# Side-chain swaps in a minibinder against a bacterial anti-sigma factor antagonist

The target, an anti-sigma factor antagonist: MKFKTETKNDVTVIRLEEERLDLHFASELKADLLVLAKIPQSKVLLDMAKVDYSDSSGLGAILFGIRQMRMSEGSLKLCNVRPRVLTLIKIAKLDNVIESFDDEEEALESFSARLD

The starting binder, 94 residues long: QVYLEFNDDNTLYFYFEAGGFEARLEIDIEEGYLYIYFDFDEDDENVDEIISEVFMYIFDAFDLLFDYVEDEELRERLYRAHRQFNDFLRSLAQ

Backbone model:
Amino acid sequence: MKFKTETKNDVTVIRLEEERLDLHFASELKADLLVLAKIPQSKVLLDMAKVDYSDSSGLGAILFGIRQMRMSEGSLKLCNVRPRVLTLIKIAKLDNVIESFDDEEEALESFSARLD
Amino acid sequence: QVYLEFNDDNTLYFYFEAGGFEARLEIDIEEGYLYIYFDFDEDDENVDEIISEVFMYIFDAFDLLFDYVEDEELRERLYRAHRQFNDFLRSLAQ
């Protein structure tokens, strides 16, 4: 699976370089997120700007990552989710489970928010 | 209540029931067919959370099946059922 990684303010930003996040890439994404989840309190942001299509397996990989990060007291969030993928998230009623932001800077700021 | 079974006939059965919500899913890998049934009160304020939980169970079930099924012909039928599930999921946008 093609992606680029960079660090901004202690947040690992993963820029997905595939047009489709689906069954064919789900296992690779899960493996990459699992490695990051081994870092305690890991803050991970998936940049979805290039992803035009996903399916239940792609969403499953994202949900897997969210669960893994939570177990190590970290967090996984999304930004730049395109309409077709956002619609899929909403259809499955996962918009309360998957935290998504319209742009990267808003997402990055959310990781420094006060914990309640 | 949640029930998940993969039997000797290469059929996955999933059943979920909580309060007034019921979901049934059957994946017949041999025939490459998917059956989905939901029954719920659309006015129930908790229905969205229940729906998301059911879908998360189904996503996990497919993930397990793709790990378990090694036979290439059965895997092709599993891909068909997975496609049918995603077609169903998208049809809910109506």

The site combines helical hydrophobic residues (Leu23, Leu59, Leu63, Leu88, Ile91), a largely polar stretch from Tyr53 to Ser57, and the positive charges of Lys30, Arg67 and Lys93. The binder meets it with two helices. All structures here are computer models, and all binding effects are predicted from them rather than measured.

Each step alters the binder and is compared with the running best, initially the starting design.

## Step 1: serine in place of Asp48, asparagine of Asp60, methionine of Phe66, tyrosine of Phe85

The predicted effect on binding is strongly unfavorable. In the first helix, Asp48 and Asp60 form salt bridges with target Lys93 and Arg67, which neutral replacements cannot do. The variant has no reliable pose, so the individual effects are unknown.

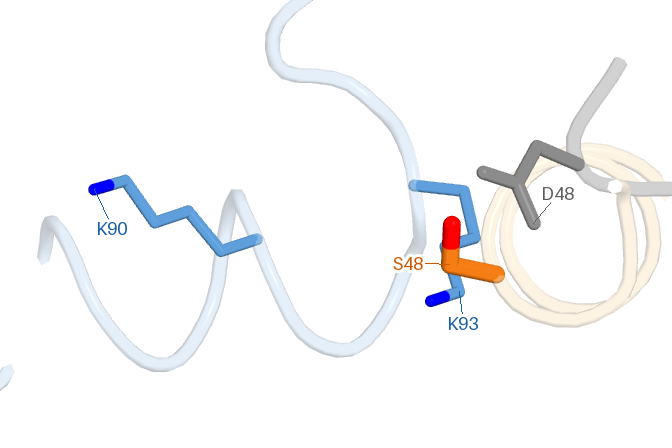
Serine in place of Asp48 near target Lys90 and Lys93, overlaid on the earlier pose, with the old side chain gray, the new orange and target residues blue. Each close-up shows one of several predicted models, with close polar atoms joined by dashes; a bond that most other predictions lack is treated as absent in the text.

## Step 2: methionine in place of Phe66, valine of Phe85, asparagine of Arg90, isoleucine of Leu92

The prediction is much weaker binding, with no dependable pose. The original residues touch target Leu23, Ser56, Tyr53 and Ile91, respectively, and Arg90 hydrogen-bonds to Tyr53 and the Ser54 backbone. Shorter side chains at 85 and 90 may fall short of their partners.

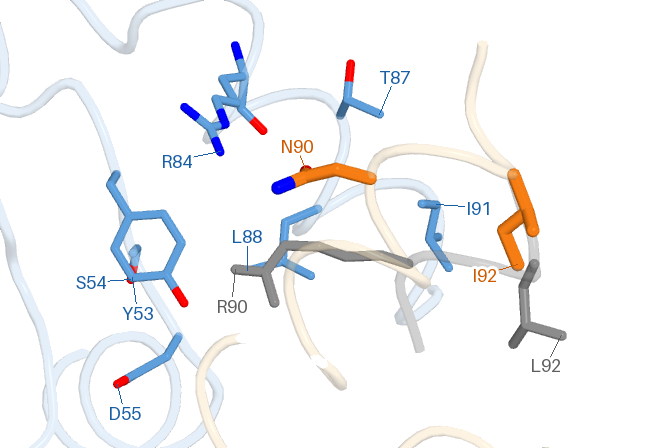
Asparagine in place of Arg90 and isoleucine of Leu92, near target Tyr53, Ser54 and Ile91.

## Step 3: glutamate in place of Asp48, valine of Ala93

This pair falls far below the running best in the prediction. Yet Glu48 keeps the salt bridge to target Lys93, Val93 still touches target Ile91, and binder Phe59 gains target Leu94. The contacts do not explain the loss, though branched valine generally suits helices less well than alanine.

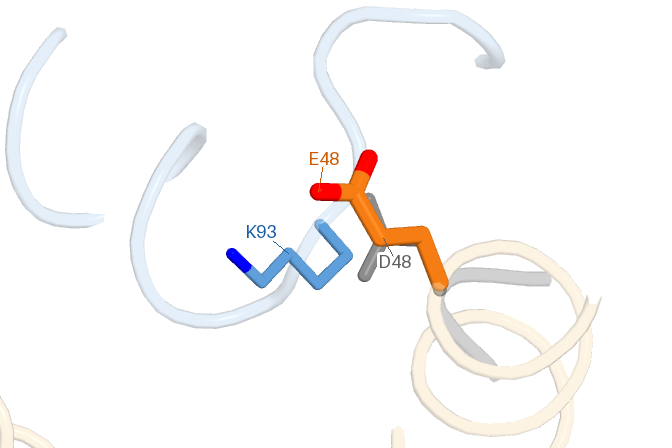
Glutamate in place of Asp48, beside target Lys93.

## Step 4: proline in place of Ile51, leucine of Ser52, lysine of Met56, tyrosine of Phe85

With these swaps, the binder is expected to bind far less well and cannot be placed with confidence. Ile51 and Ser52 lie against target Lys93, and Met56 against Leu63 and Leu94. Proline may disrupt the first helix, while lysine would bring charge to a hydrophobic patch.

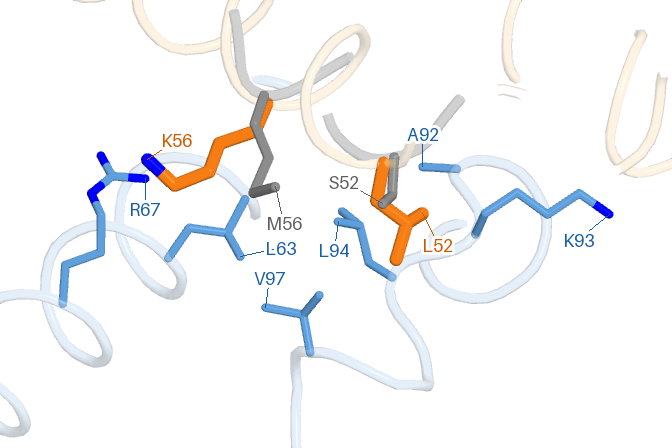
Leucine in place of Ser52 and lysine of Met56, overlaid on the earlier pose near target Leu63, Lys93 and Leu94.

## Step 5: methionine in place of Phe59, lysine of Tyr79, arginine of Asn86, glutamine of Leu92

The computed effect is sharply unfavorable, and the pose is uncertain. Phe59 covers target Ser56, Leu59 and Leu63, while Asn86 hydrogen-bonds to Ser56. Both are replaced as charged or polar groups arrive opposite target Leu23 and Ile91, so several causes are plausible.

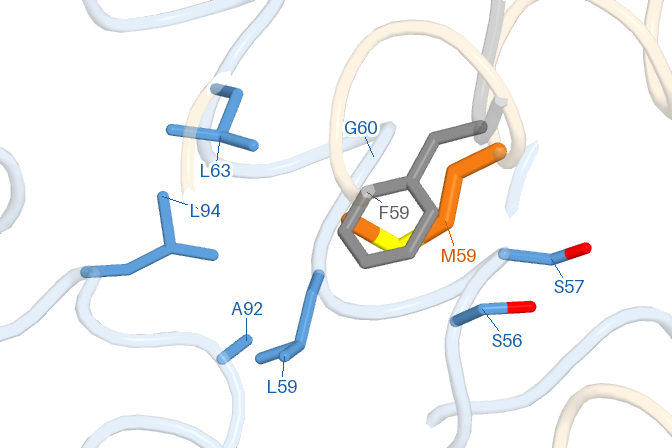
Methionine in place of Phe59, overlaid on the earlier pose near target Ser56, Leu59 and Leu63.

## Step 6: glycine in place of Gln1, glutamate of Tyr57, valine of Tyr79, tyrosine of Arg90

Predicted binding is about unchanged, so the starting design stays. Tyr90 gives up arginine's hydrogen bond to target Tyr53, keeps the one to the Ser54 backbone, and rests against Tyr53, Arg84 and Leu88. Binder His82 gains target Asp55, but Val79 only grazes Leu23 and Ala93 loses Ile91. Gains and losses may cancel; positions 1 and 57 make no lasting contact.

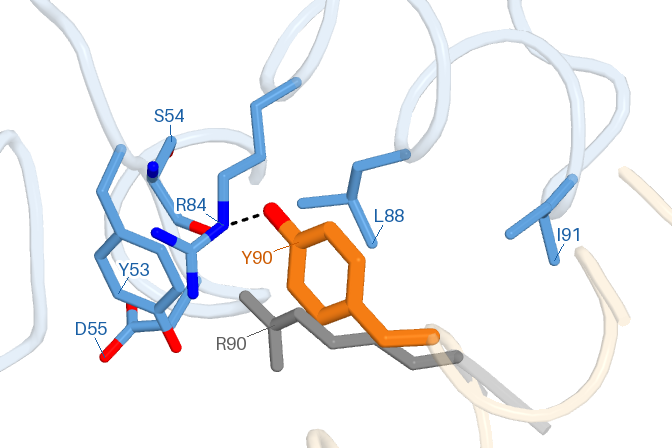
Tyrosine in place of Arg90, near target Tyr53, Ser54, Arg84 and Leu88.

## Step 7: valine in place of Tyr79

This swap is predicted to outperform the running best and is carried forward. Like tyrosine, valine sits against target Leu23 from the second helix. Because the swap stands alone, the gain is its own: a compact hydrophobic side chain seems to be enough here, and may fit more easily.

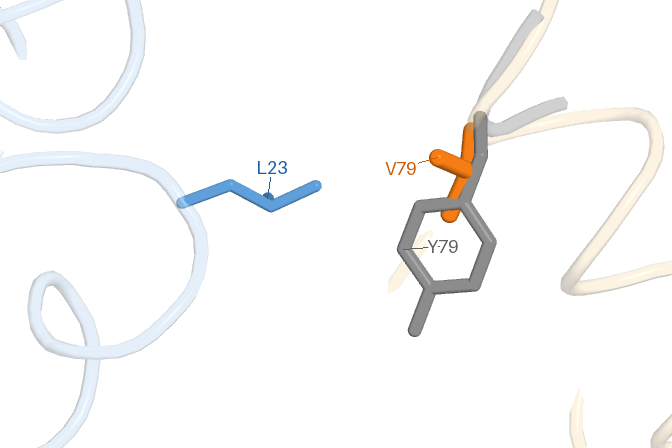
Valine in place of Tyr79, beside target Leu23.

## Step 8: tyrosine in place of Phe14

With this swap, modelled binding falls below the running best. Neither residue at this strand position holds a contact with the target. The added hydroxyl might disturb the binder's own packing.

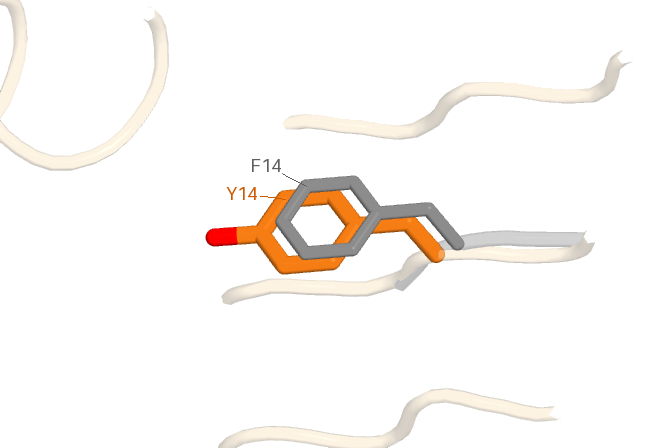
Tyrosine in place of Phe14, with no target residue nearby.

## Step 9: arginine in place of Ala18, tyrosine of Phe85

The predicted effect is strongly unfavorable. Strand position 18 stays off the interface, Tyr85 still meets target Ser56, and binder Arg90 regains its hydrogen bond to target Tyr53. These contacts leave the drop unexplained, although the new hydroxyl at 85 may be poorly accommodated.

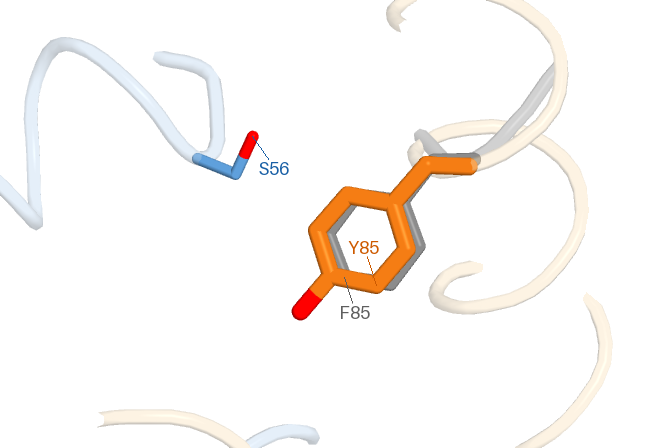
Tyrosine in place of Phe85, beside target Ser56.

## Step 10: arginine in place of Ala18, aspartate of Tyr35, lysine of Glu70, tyrosine of Arg90

The prediction is stronger binding, and all four swaps join the running best. Only position 90 touches the target. Tyrosine preserves the Tyr53 contact and the Ser54 backbone hydrogen bond, and adds Leu88, a natural partner for an aromatic ring. The credit cannot be assigned, however, and Tyr90 brings no net gain in step 6's combination. Arg18 is tolerated here, which casts suspicion on Tyr85 in step 9.

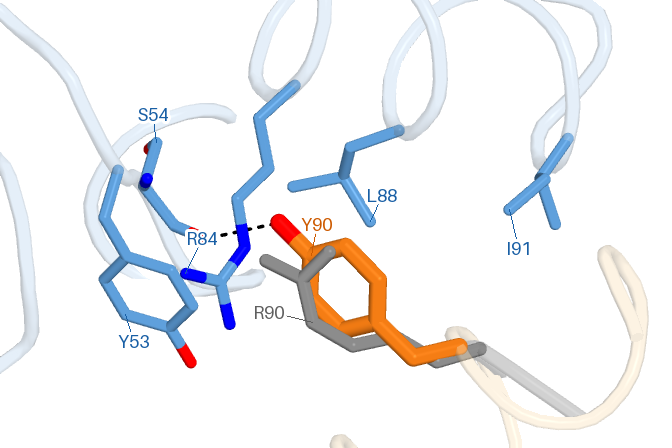
Tyrosine in place of Arg90, near target Tyr53, Ser54 and Leu88.

## Step 11: proline in place of Ile51, glycine of Asp60, glutamine of Phe66, methionine of Phe85

This set trails the running best by a wide predicted margin and yields no trustworthy pose. Proline and glycine both tend to destabilize helices. The set also removes the charge facing target Arg67 and the rings against Leu23 and Ser56.

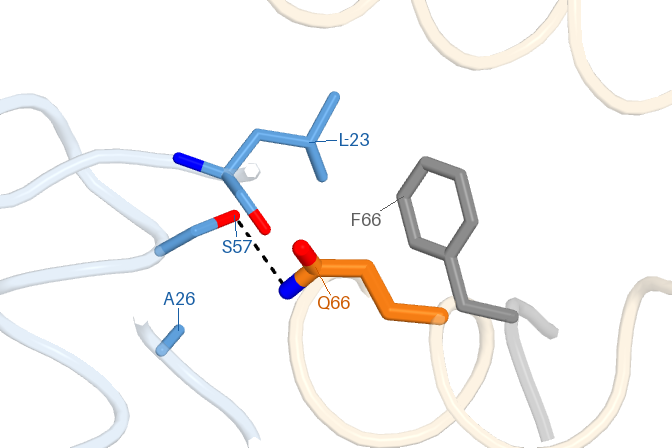
Glutamine in place of Phe66, near target Leu23, Ala26 and Ser57.

## Step 12: threonine in place of Ile51, tyrosine of Asp60, leucine of Phe85, glycine of Asn86

With these swaps, expected binding is far poorer and the model cannot settle on a placement. Asn86 touches target Asp55 and hydrogen-bonds to both the backbone and side chain of Ser56. Glycine has no side chain to do this, and Tyr60 cannot form the Arg67 salt bridge; either loss could contribute.

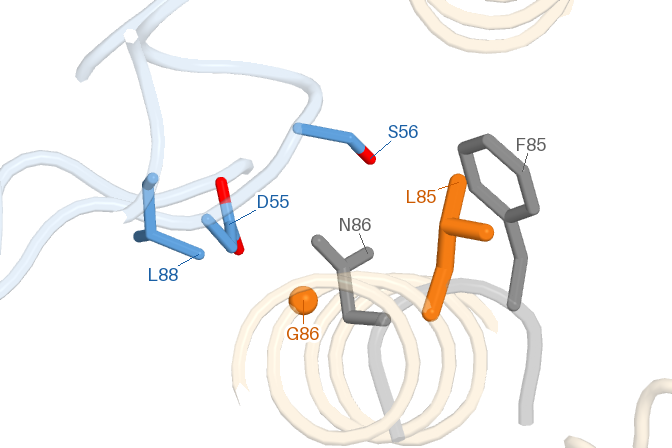
Glycine in place of Asn86 and leucine of Phe85, near target Asp55, Ser56 and Leu88.

## Step 13: asparagine in place of Phe21, aspartate of Tyr57

The computed effect is favorable, and the pair is carried forward. Position 21 lies in a strand and 57 in the first helix, and neither engages the target steadily before or after. The benefit of exchanging these aromatics for polar residues is presumably indirect.

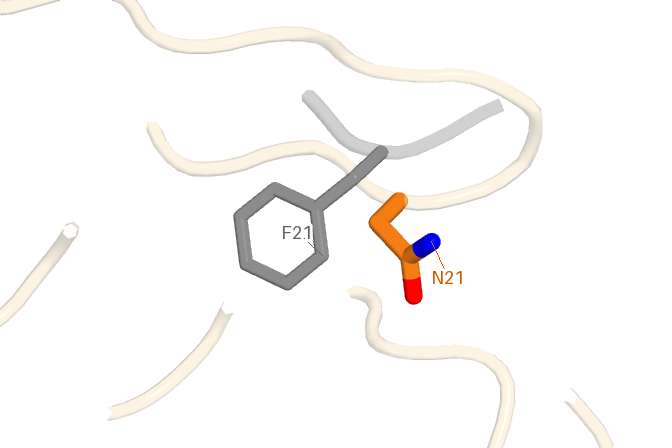
Asparagine in place of Phe21, with no target residue nearby.

## Step 14: glycine in place of Ser52, leucine of Phe59, glutamate of Phe66, asparagine of Leu89

The prediction is much weaker binding, without a credible pose. Phe66 and Leu89 cover target Leu23 and Leu88, which offer nothing to a carboxylate or an amide. Leucine at 59 may also span less of the Leu59 and Leu63 patch on the target.

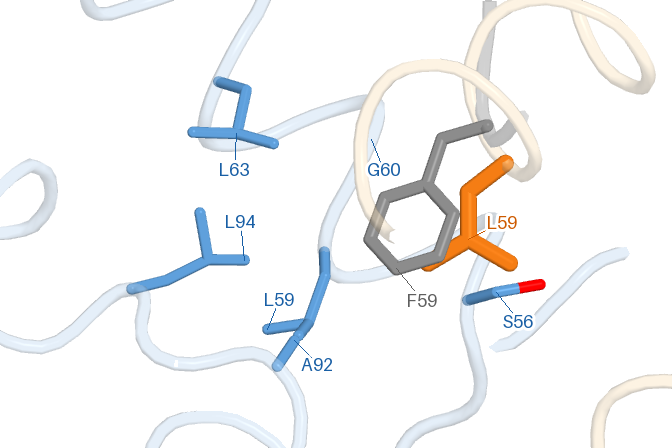
Leucine in place of Phe59, overlaid on the earlier pose near target Ser56, Leu59 and Leu63.

## Step 15: isoleucine in place of Phe55, asparagine of Asp60, leucine of Asp63, leucine of Phe85

This variant is predicted to underperform the running best badly, and its placement is unresolved. It removes the charges that pair with target Arg67 and Lys30, along with the rings against Ala92 and Ser56. Both kinds of loss may matter.

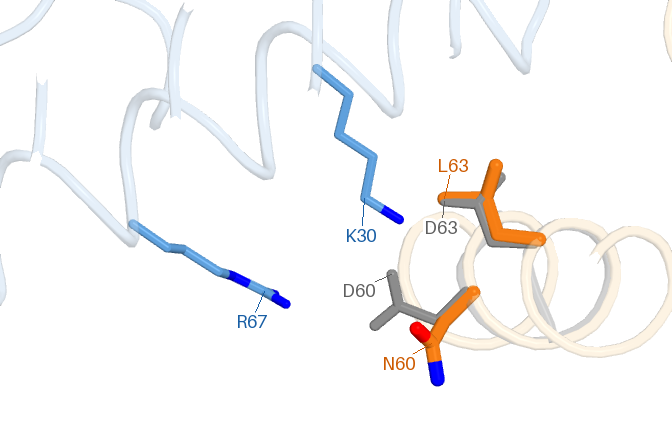
Leucine in place of Asp63 and asparagine of Asp60, near target Lys30 and Arg67.

## Step 16: phenylalanine in place of Ile51, glutamine of Asn86

With this pair, modelled binding drops far below the running best. Phe51 still touches target Lys93, and Gln86 keeps the Ser56 hydrogen bonds but no longer nestles against that residue. Binder His82 loses target Leu23, while Phe59 gains Leu94. The larger side chains may shift the fit, though neither is tested alone.

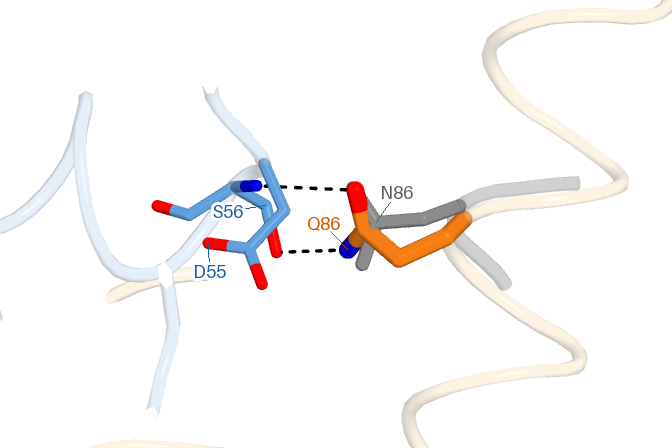
Glutamine in place of Asn86, beside target Asp55 and Ser56.

## The final design

The best design overall comes from step 13: QVYLEFNDDNTLYFYFERGGNEARLEIDIEEGYLDIYFDFDEDDENVDEIISEVFMDIFDAFDLLFDYVKDEELRERLVRAHRQFNDFLYSLAQ

It carries Arg18, Asn21, Asp35, Asp57, Lys70, Val79 and Tyr90. Its interface is modelled with confidence, and its predicted binding is far better than the starting design's.

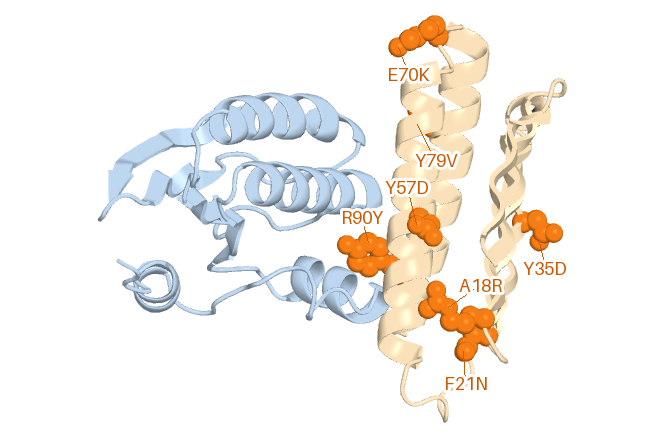
The final complex, with the target pale blue, the binder pale orange and side chains that differ from the start as orange spheres.

## What the target wants

The predictions favor a first helix that presents acids (Asp48, Asp60, Asp63) to target Lys93, Arg67 and Lys30. Its hydrophobic Ile51, Phe55, Met56, Phe59 and Phe66 cover the target surface from Lys93 through Leu63 to Leu23.

On the second helix, they favor compact Val79 against target Leu23, His82 and Asn86 hydrogen-bonding around Ser56, and Phe85 beside them. Tyr90 fits against target Tyr53 and Leu88, while nonpolar Leu89, Leu92 and Ala93 cover Leu88 and Ile91.

They disfavor combinations that remove the acids, put proline or glycine in the interface helices, set polar groups against hydrophobic patches, or replace Phe85 or Asn86. These warnings rest on grouped swaps, so they are less certain for any one position. Even conservative swaps can carry a predicted cost, and positions away from the target can move the prediction either way.